# Reshaping a minibinder's interface with fungal endoribonuclease L-PSP

Here is our target, a fungal endoribonuclease L-PSP: MPFSAAVKSNGMVYLSGNIGMDPKTNELVGGDIKDRTRMIMTIITNVLKDSGSDIQNIIKCNVFLTDMKDFAAMNEAYLEFFPDPKQKPARTCVQVAGLPLETDVEIECTAHL

And here is our starting design, a minibinder of 92 residues: SAEEAARAEYARRAGVLAQELRDAIMFFSGWLEENKGNDSKEARETKEAHLRVARQPIRESEDLLREFPGIQNEDTARLLALIGQLRAVMAQ

Modelled complex:
Amino acid sequence: MPFSAAVKSNGMVYLSGNIGMDPKTNELVGGDIKDRTRMIMTIITNVLKDSGSDIQNIIKCNVFLTDMKDFAAMNEAYLEFFPDPKQKPARTCVQVAGLPLETDVEIECTAHL
Amino acid sequence: SAEEAARAEYARRAGVLAQELRDAIMFFSGWLEENKGNDSKEARETKEAHLRVARQPIRESEDLLREFPGIQNEDTARLLALIGQLRAVMAQ
Repeated sequence: MPFSAAVKSNGMVYLSGNIGMDPKTNELVGGDIKDRTRMIMTIITNVLKDSGSDIQNIIKCNVFLTDMKDFAAMNEAYLEFFPDPKQKPARTCVQVAGLPLETDVEIECTAHL
Repeated sequence: SAEEAARAEYARRAGVLAQELRDAIMFFSGWLEENKGNDSKEARETKEAHLRVARQPIRESEDLLREFPGIQNEDTARLLALIGQLRAVMAQ
């Protein structure tokens, strides 16, 4: 990969954007946007744990969607990973012109150690 | 102090909810504009999904306001305005 999955600096972990590539097949996870969102959040969680952090340490997520119609489905799957509504990170969600491999969702996060 | 901690927690949660309300307003109203006159089953199901997602930050904002009844500040006003805007979108 041309970029590191995570970079640690000054007590923070900065993750590259993720588009839900299945690590076993090296292809985008099939199904709908919920399936891709769940794969993304699972990968983010694993990268954070490997970096000495965890999902509860996320302070900011950026979500990129290619279609406004997908916001509700994306959000439903995303929130499965934040069961305590009082502890949700800050988030920016925007519509973009396109994403790699013509996927429909990409997420990047920043966490503390 | 305890009051300073409460106000900080209120501000943090209000900021998160304000952004969630803004996202719901933006994506739902944008989708509605692009789908004017689309009465297909698929469009109706998508609209219902947006309605369902929109209700969540409204409920959570109302819970926050109920939890901190003694705090009425700029964040409070912002949340109430955004709730009103989102409800107007939902009524379309």

Let's walk across the site. The target's Met68, Phe71 and Ala72 lie on a helix and form a hydrophobic patch with the strand residues Cys93 and Val94. Along that helix come the polar Asn75 and Glu76, and farther on, Pro85, Lys86 and Lys88.

The binder meets this surface with two helices. Its Phe27 lies on the hydrophobic patch, its Glu20 and Glu60 pair with target Lys88, and its Glu67 pairs with target Lys86.

Every structure and outcome here is a prediction, untested by experiment. In each round, a script makes one or two replacements in the incumbent, the best design so far. Replacements always refer to the binder.

## Round 1: p.Glu67Arg

We begin with p.Glu67Arg on helix 2, which comes out far behind in the prediction. The glutamate forms a salt bridge with target Lys86. Arginine puts a positive charge opposite that lysine, and repulsion may be why the binder can no longer be placed reliably. We keep the starting design.

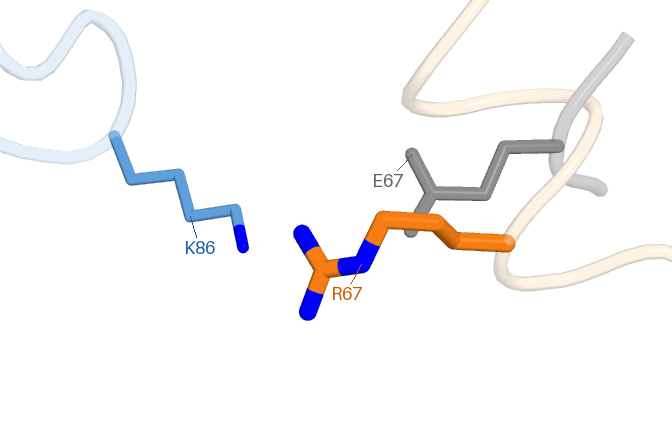
The p.Glu67Arg replacement beside target Lys86, with the old side chain gray, the new one orange and the target blue. Here and below, any dashes link polar atoms that lie close in one sampled model; the text goes by what most predictions agree on, which may be fewer bonds.

## Round 2: p.Arg12Gln and p.Val16Ile

Next, p.Arg12Gln and p.Val16Ile on helix 1 together fall far behind. Binder Arg12 hydrogen-bonds to the backbone of target Lys86, while binder Val16 grazes target Lys88, Pro89 and Ala90. The variant has no convincing docked arrangement. Glutamine may be too short, or isoleucine too bulky; we can't separate the two.

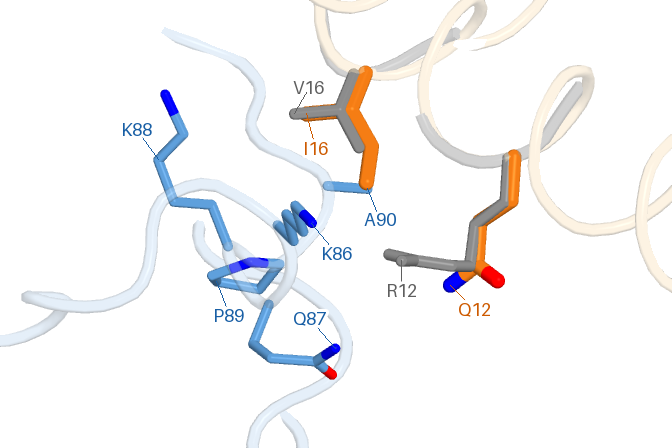
The p.Arg12Gln and p.Val16Ile variant, laid onto the earlier pose, by target residues Lys86 through Ala90.

## Round 3: p.Arg13Phe

With p.Arg13Phe on helix 1, the design comes out ahead in the prediction. The arginine holds its positive charge close to target Lys86. Phenylalanine rests against that lysine and target Pro85, and binder Glu9 gains a salt bridge to the same lysine. Trading repulsion for nonpolar packing is the likely benefit. This becomes our incumbent.

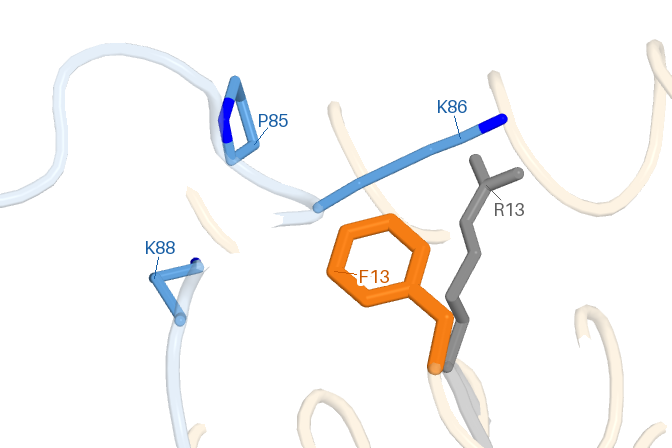
The p.Arg13Phe replacement with target Pro85, Lys86 and Lys88.

## Round 4: p.Phe13Trp

At the same position, p.Phe13Trp lands far behind. Where phenylalanine fits against target Pro85 and Lys86, tryptophan leaves the binding geometry uncertain. Being aromatic is evidently insufficient, and the double ring may be too large.

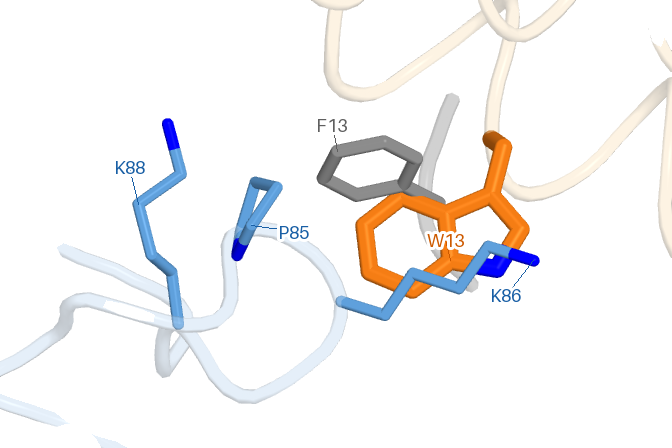
The p.Phe13Trp replacement with target Pro85, Lys86 and Lys88.

## Round 5: p.Phe13Lys and p.Arg52Ile

The prediction puts p.Phe13Lys with p.Arg52Ile far behind. Lysine brings positive charge back beside target Lys86, while isoleucine on helix 2 removes the arginine that pairs with target Glu76. Either could explain why no dependable complex emerges.

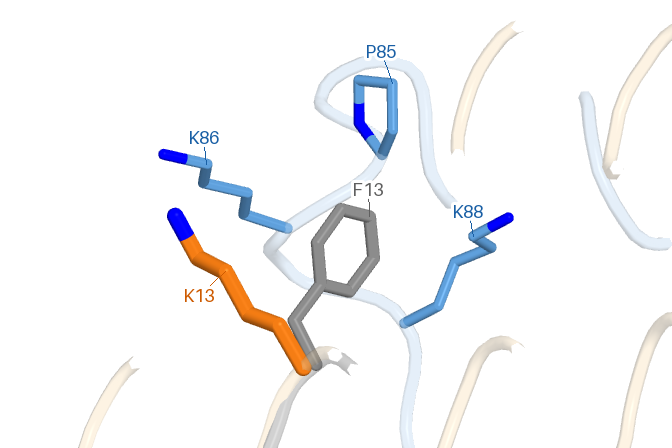
The p.Phe13Lys replacement, laid onto the earlier pose, near target Pro85, Lys86 and Lys88.

## Round 6: p.Glu9Asp and p.Ala49Val

Now take p.Glu9Asp and p.Ala49Val, which trail by a wide margin. On helix 1, aspartate keeps the charge but may fall short of target Lys86. On helix 2, branched valine may crowd target Ala72, which the alanine just brushes. Without a trustworthy pose, both remain guesses.

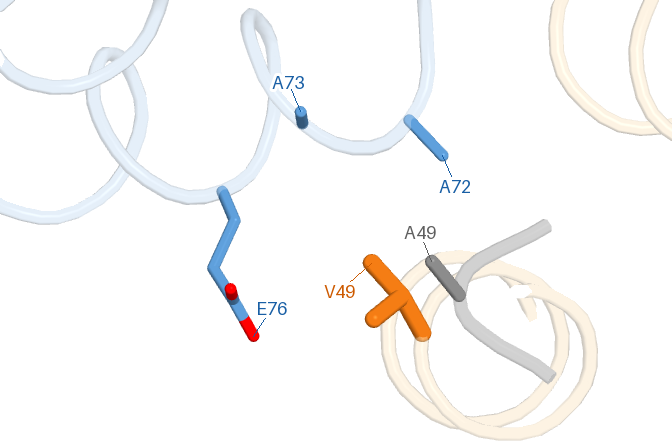
The p.Ala49Val replacement with target Ala72, Ala73 and Glu76.

## Round 7: p.Leu17Val and p.Met26Ile

On helix 1, p.Leu17Val and p.Met26Ile come out far behind. The original residues make glancing contact with target Lys88 and Cys93, respectively, and neither new one touches the target consistently. Such small contact losses don't explain so large a drop, though side chains branched at the beta carbon generally suit helices less well.

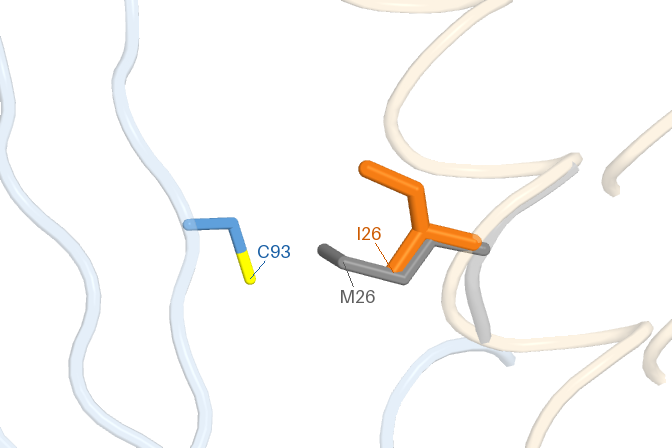
The p.Met26Ile replacement beside target Cys93.

## Round 8: p.Gly30Met

The replacement p.Gly30Met on helix 1 finishes far behind in the prediction. Glycine only skims target Met68. Methionine offers a long hydrophobic side chain, yet the binder finds no assured placement, perhaps because these surroundings can't accommodate the added volume.

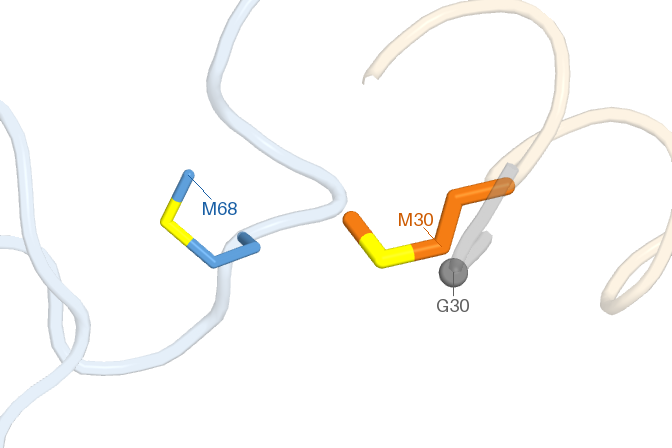
The p.Gly30Met replacement beside target Met68.

## Round 9: p.Ala24Gly and p.Arg52Ala

Combining p.Ala24Gly and p.Arg52Ala leaves us far behind. Binder Ala24 lightly touches target Phe71, and glycine there could loosen helix 1. Alanine at binder position 52 cannot keep the salt bridge to target Glu76. The docking becomes uncertain, and either change could be responsible.

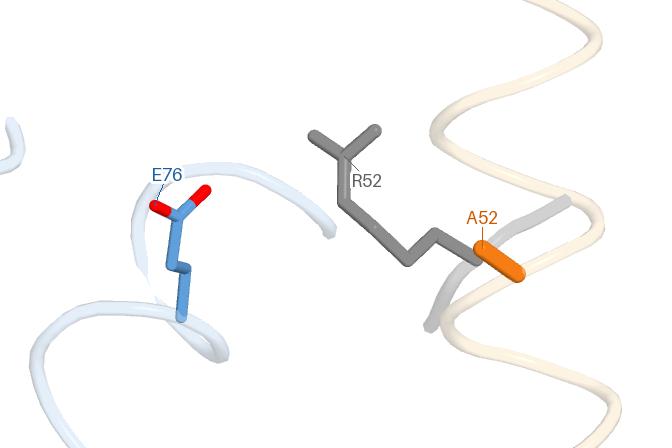
The p.Arg52Ala replacement beside target Glu76.

## Round 10: p.Gly30Met and p.His50Phe

Here p.Gly30Met is paired with p.His50Phe, and the design comes out ahead. On helix 2, phenylalanine keeps histidine's contacts with target Phe71 and Ala72 and adds target Lys69. Binder Met30 now settles against target Met68, as does binder Glu34.

Notice that this variant differs from round 8 only at position 50. Phenylalanine therefore helps when the methionine is present, possibly by completing a shared hydrophobic surface, but we never see it without the methionine. Both replacements join Phe13 in the incumbent.

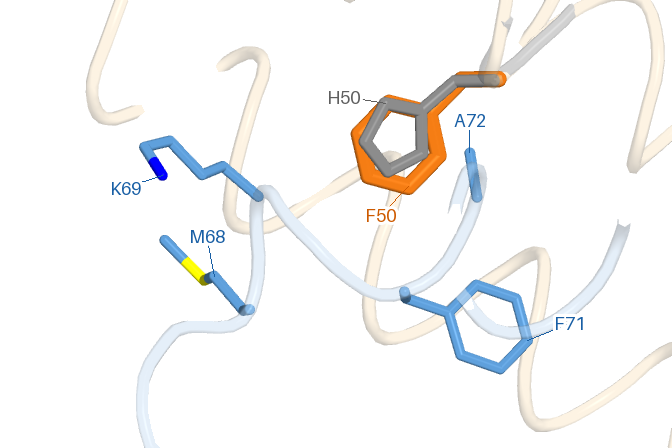
The p.His50Phe replacement with target Met68, Lys69, Phe71 and Ala72.

## Round 11: p.Thr46Tyr

On helix 2, p.Thr46Tyr drops far behind the incumbent. Threonine makes only marginal contact with target Lys69. With tyrosine, the complex is no longer modelled with confidence, which suggests there is little room for a large ring.

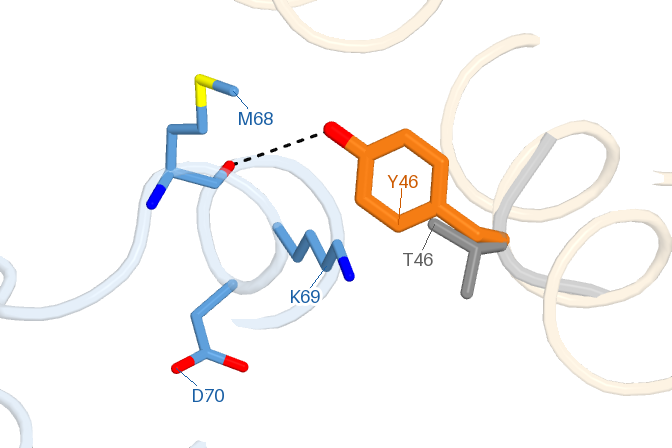
The p.Thr46Tyr replacement with target Met68, Lys69 and Asp70.

## Round 12: p.Phe27Val and p.Gln56Lys

Together, p.Phe27Val and p.Gln56Lys come out far behind in the prediction. Binder Phe27 spans target Met68, Phe71, Cys93 and Val94, but valine reaches only the first two. Binder Met30 and Glu34 also lose target Met68, and binder Phe50 loses target Lys69. The new lysine on helix 2 makes fuller contact with target Leu79 than glutamine does. Thinner hydrophobic packing is a plausible cause, though the lysine may contribute.

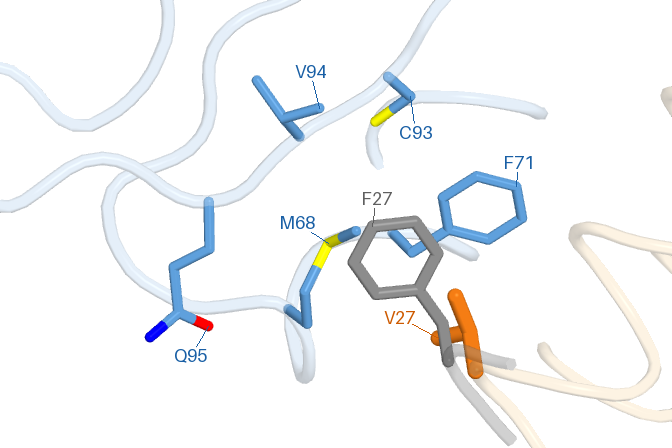
The p.Phe27Val replacement with target Met68, Phe71, Cys93, Val94 and Gln95.

## Round 13: p.Val16Ala and p.Glu60Arg

With p.Val16Ala and p.Glu60Arg, we end up a long way behind. Binder Glu60, on helix 2, lies against target Pro85 and pairs with target Lys88, so arginine would turn attraction into repulsion. Alanine also trims a light contact with the target's Lys88 to Ala90 stretch. No reliable pose results; the charge reversal is a suspect, but isn't isolated.

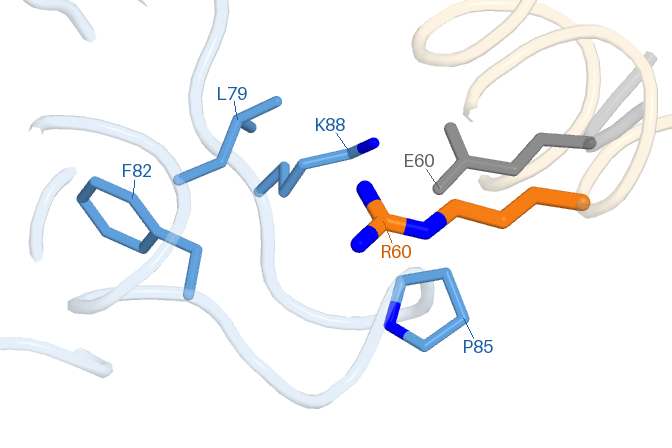
The p.Glu60Arg replacement with target Leu79, Phe82, Pro85 and Lys88.

## Round 14: p.Phe50Met and p.Glu60Leu

The pair p.Phe50Met and p.Glu60Leu is predicted to fall far behind. Methionine keeps target Lys69 and Ala72 but loses target Phe71. Leucine keeps target Pro85 but cannot form the salt bridge to target Lys88. Generic hydrophobic contact seems a poor substitute for the ring, the charge, or both.

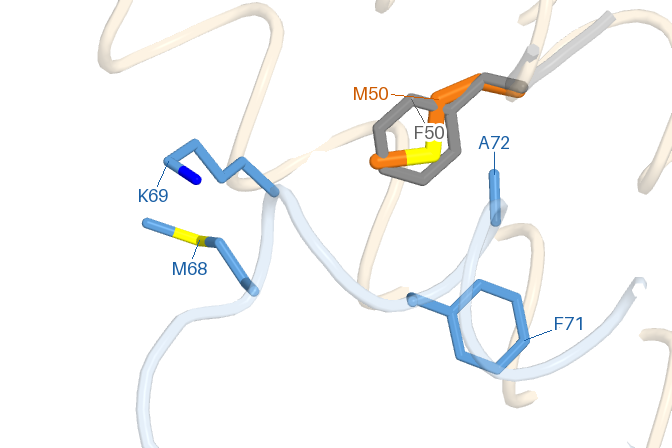
The p.Phe50Met replacement with target Met68, Lys69, Phe71 and Ala72.

## Round 15: p.Lys47Arg

For p.Lys47Arg on helix 2, the prediction is about level. The charge is unchanged, and neither side chain has a lasting contact with the target, so little effect makes sense. The incumbent keeps its lysine.

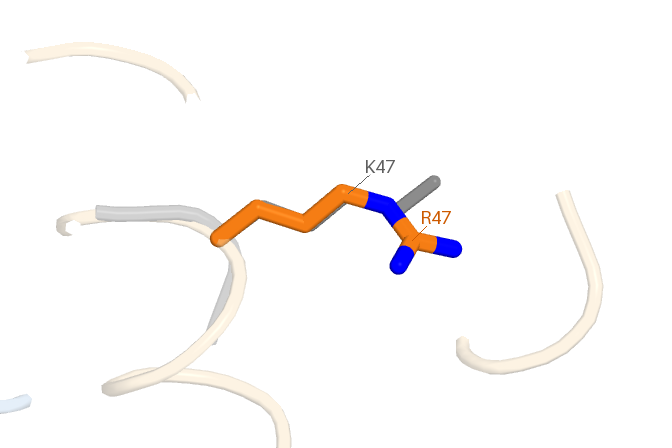
The p.Lys47Arg replacement, with no target residue near enough to draw.

## Round 16: p.Thr46Val and p.Val53Thr

Staying on helix 2, p.Thr46Val and p.Val53Thr come out ahead. Binder position 46 still just grazes target Lys69. At binder position 53, threonine preserves valine's packing against target Phe71 and Ala72, and turns the contact with target Asn75 into a hydrogen bond. A hydroxyl on a similarly sized side chain plausibly suits this border between nonpolar and polar surface, although the gain belongs to the pair. We carry both forward.

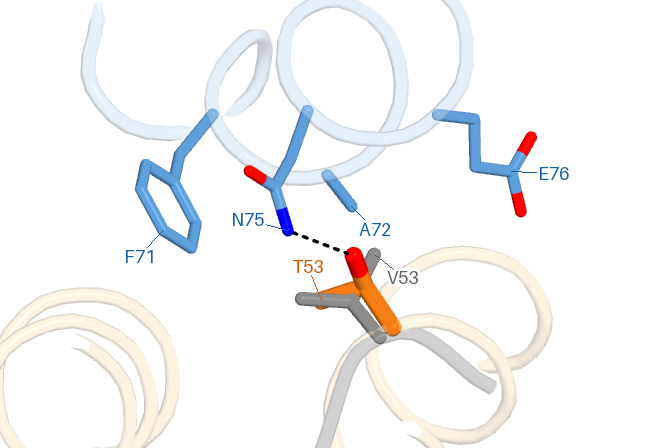
The p.Val53Thr replacement with target Phe71, Ala72, Asn75 and Glu76.

## Round 17: p.Tyr10Phe and p.Thr53Val

The combination of p.Tyr10Phe and p.Thr53Val comes out behind. Neither ring at position 10, on helix 1, engages the target steadily. Valine touches target Ala72, Asn75 and Glu76, but gives up the hydrogen bond and the contact with target Phe71. That supports a role for the hydroxyl, though position 10 could act indirectly.

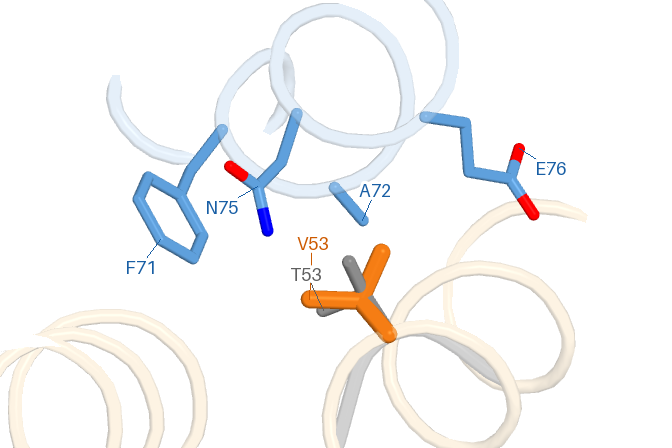
The p.Thr53Val replacement with target Phe71, Ala72, Asn75 and Glu76.

## Round 18: p.Phe27Ala and p.Thr53Val

Pairing p.Phe27Ala with p.Thr53Val puts the design behind in the prediction. Alanine retains only target Phe71 from the ring's contacts, and valine again forfeits the hydrogen bond to target Asn75. Binder Glu34 also ends up near the like-charged target Asp67. Any of these may hurt, and the contacts don't settle why the drop is milder than in round 12.

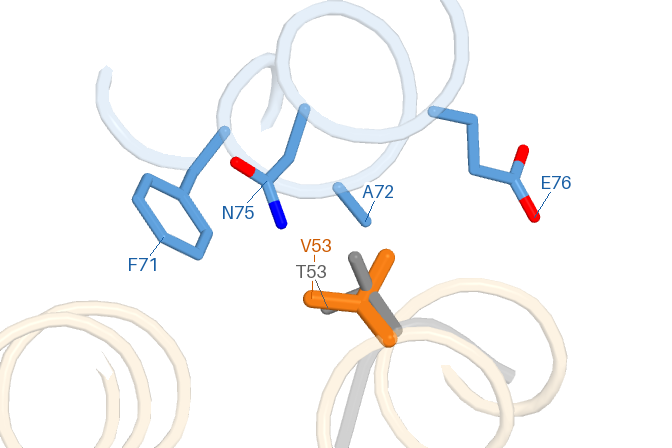
The p.Thr53Val replacement in this variant, beside target Phe71, Ala72, Asn75 and Glu76.

## The design with p.Arg13Phe, p.Gly30Met, p.Thr46Val, p.His50Phe and p.Val53Thr

The incumbent from round 16 is our best overall, far ahead of the start and with a confidently predicted interface.

Here is its sequence: SAEEAARAEYARFAGVLAQELRDAIMFFSMWLEENKGNDSKEAREVKEAFLRTARQPIRESEDLLREFPGIQNEDTARLLALIGQLRAVMAQ

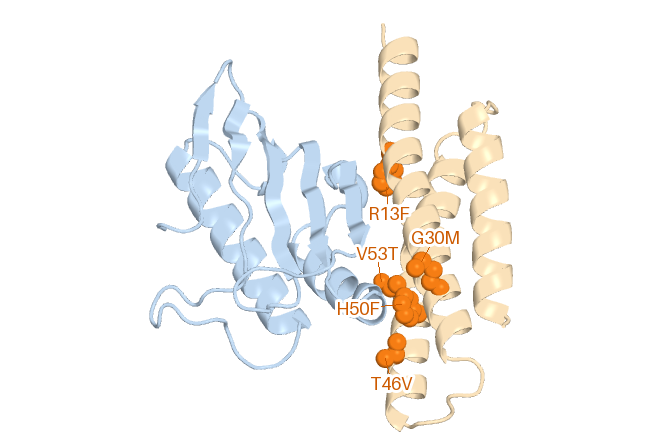
The final complex, with the target pale blue, the binder pale orange and side chains that differ from the start as orange spheres.

So what does this target want? Over its hydrophobic patch, the predictions favor phenylalanines at binder positions 27 and 50, both touching target Phe71, with methionine at 30 when Phe50 accompanies it. At binder position 53 they favor threonine, which packs while hydrogen-bonding to target Asn75.

Around target Lys86 and Lys88, the favored binder offers glutamates at 9, 20, 60 and 67, backbone hydrogen bonds from Arg12, and phenylalanine at 13. It also keeps Arg52 opposite target Glu76. Much of this rests on paired replacements, and Glu20 is never varied.

The predictions argue against positive charge at binder positions 13 and 67, and probably 60, against tryptophan at 13 or tyrosine at 46, and tentatively against shrinking Phe27. They favor covering the hydrophobic patch with rings that fit, and meeting the two lysines beyond it with acids.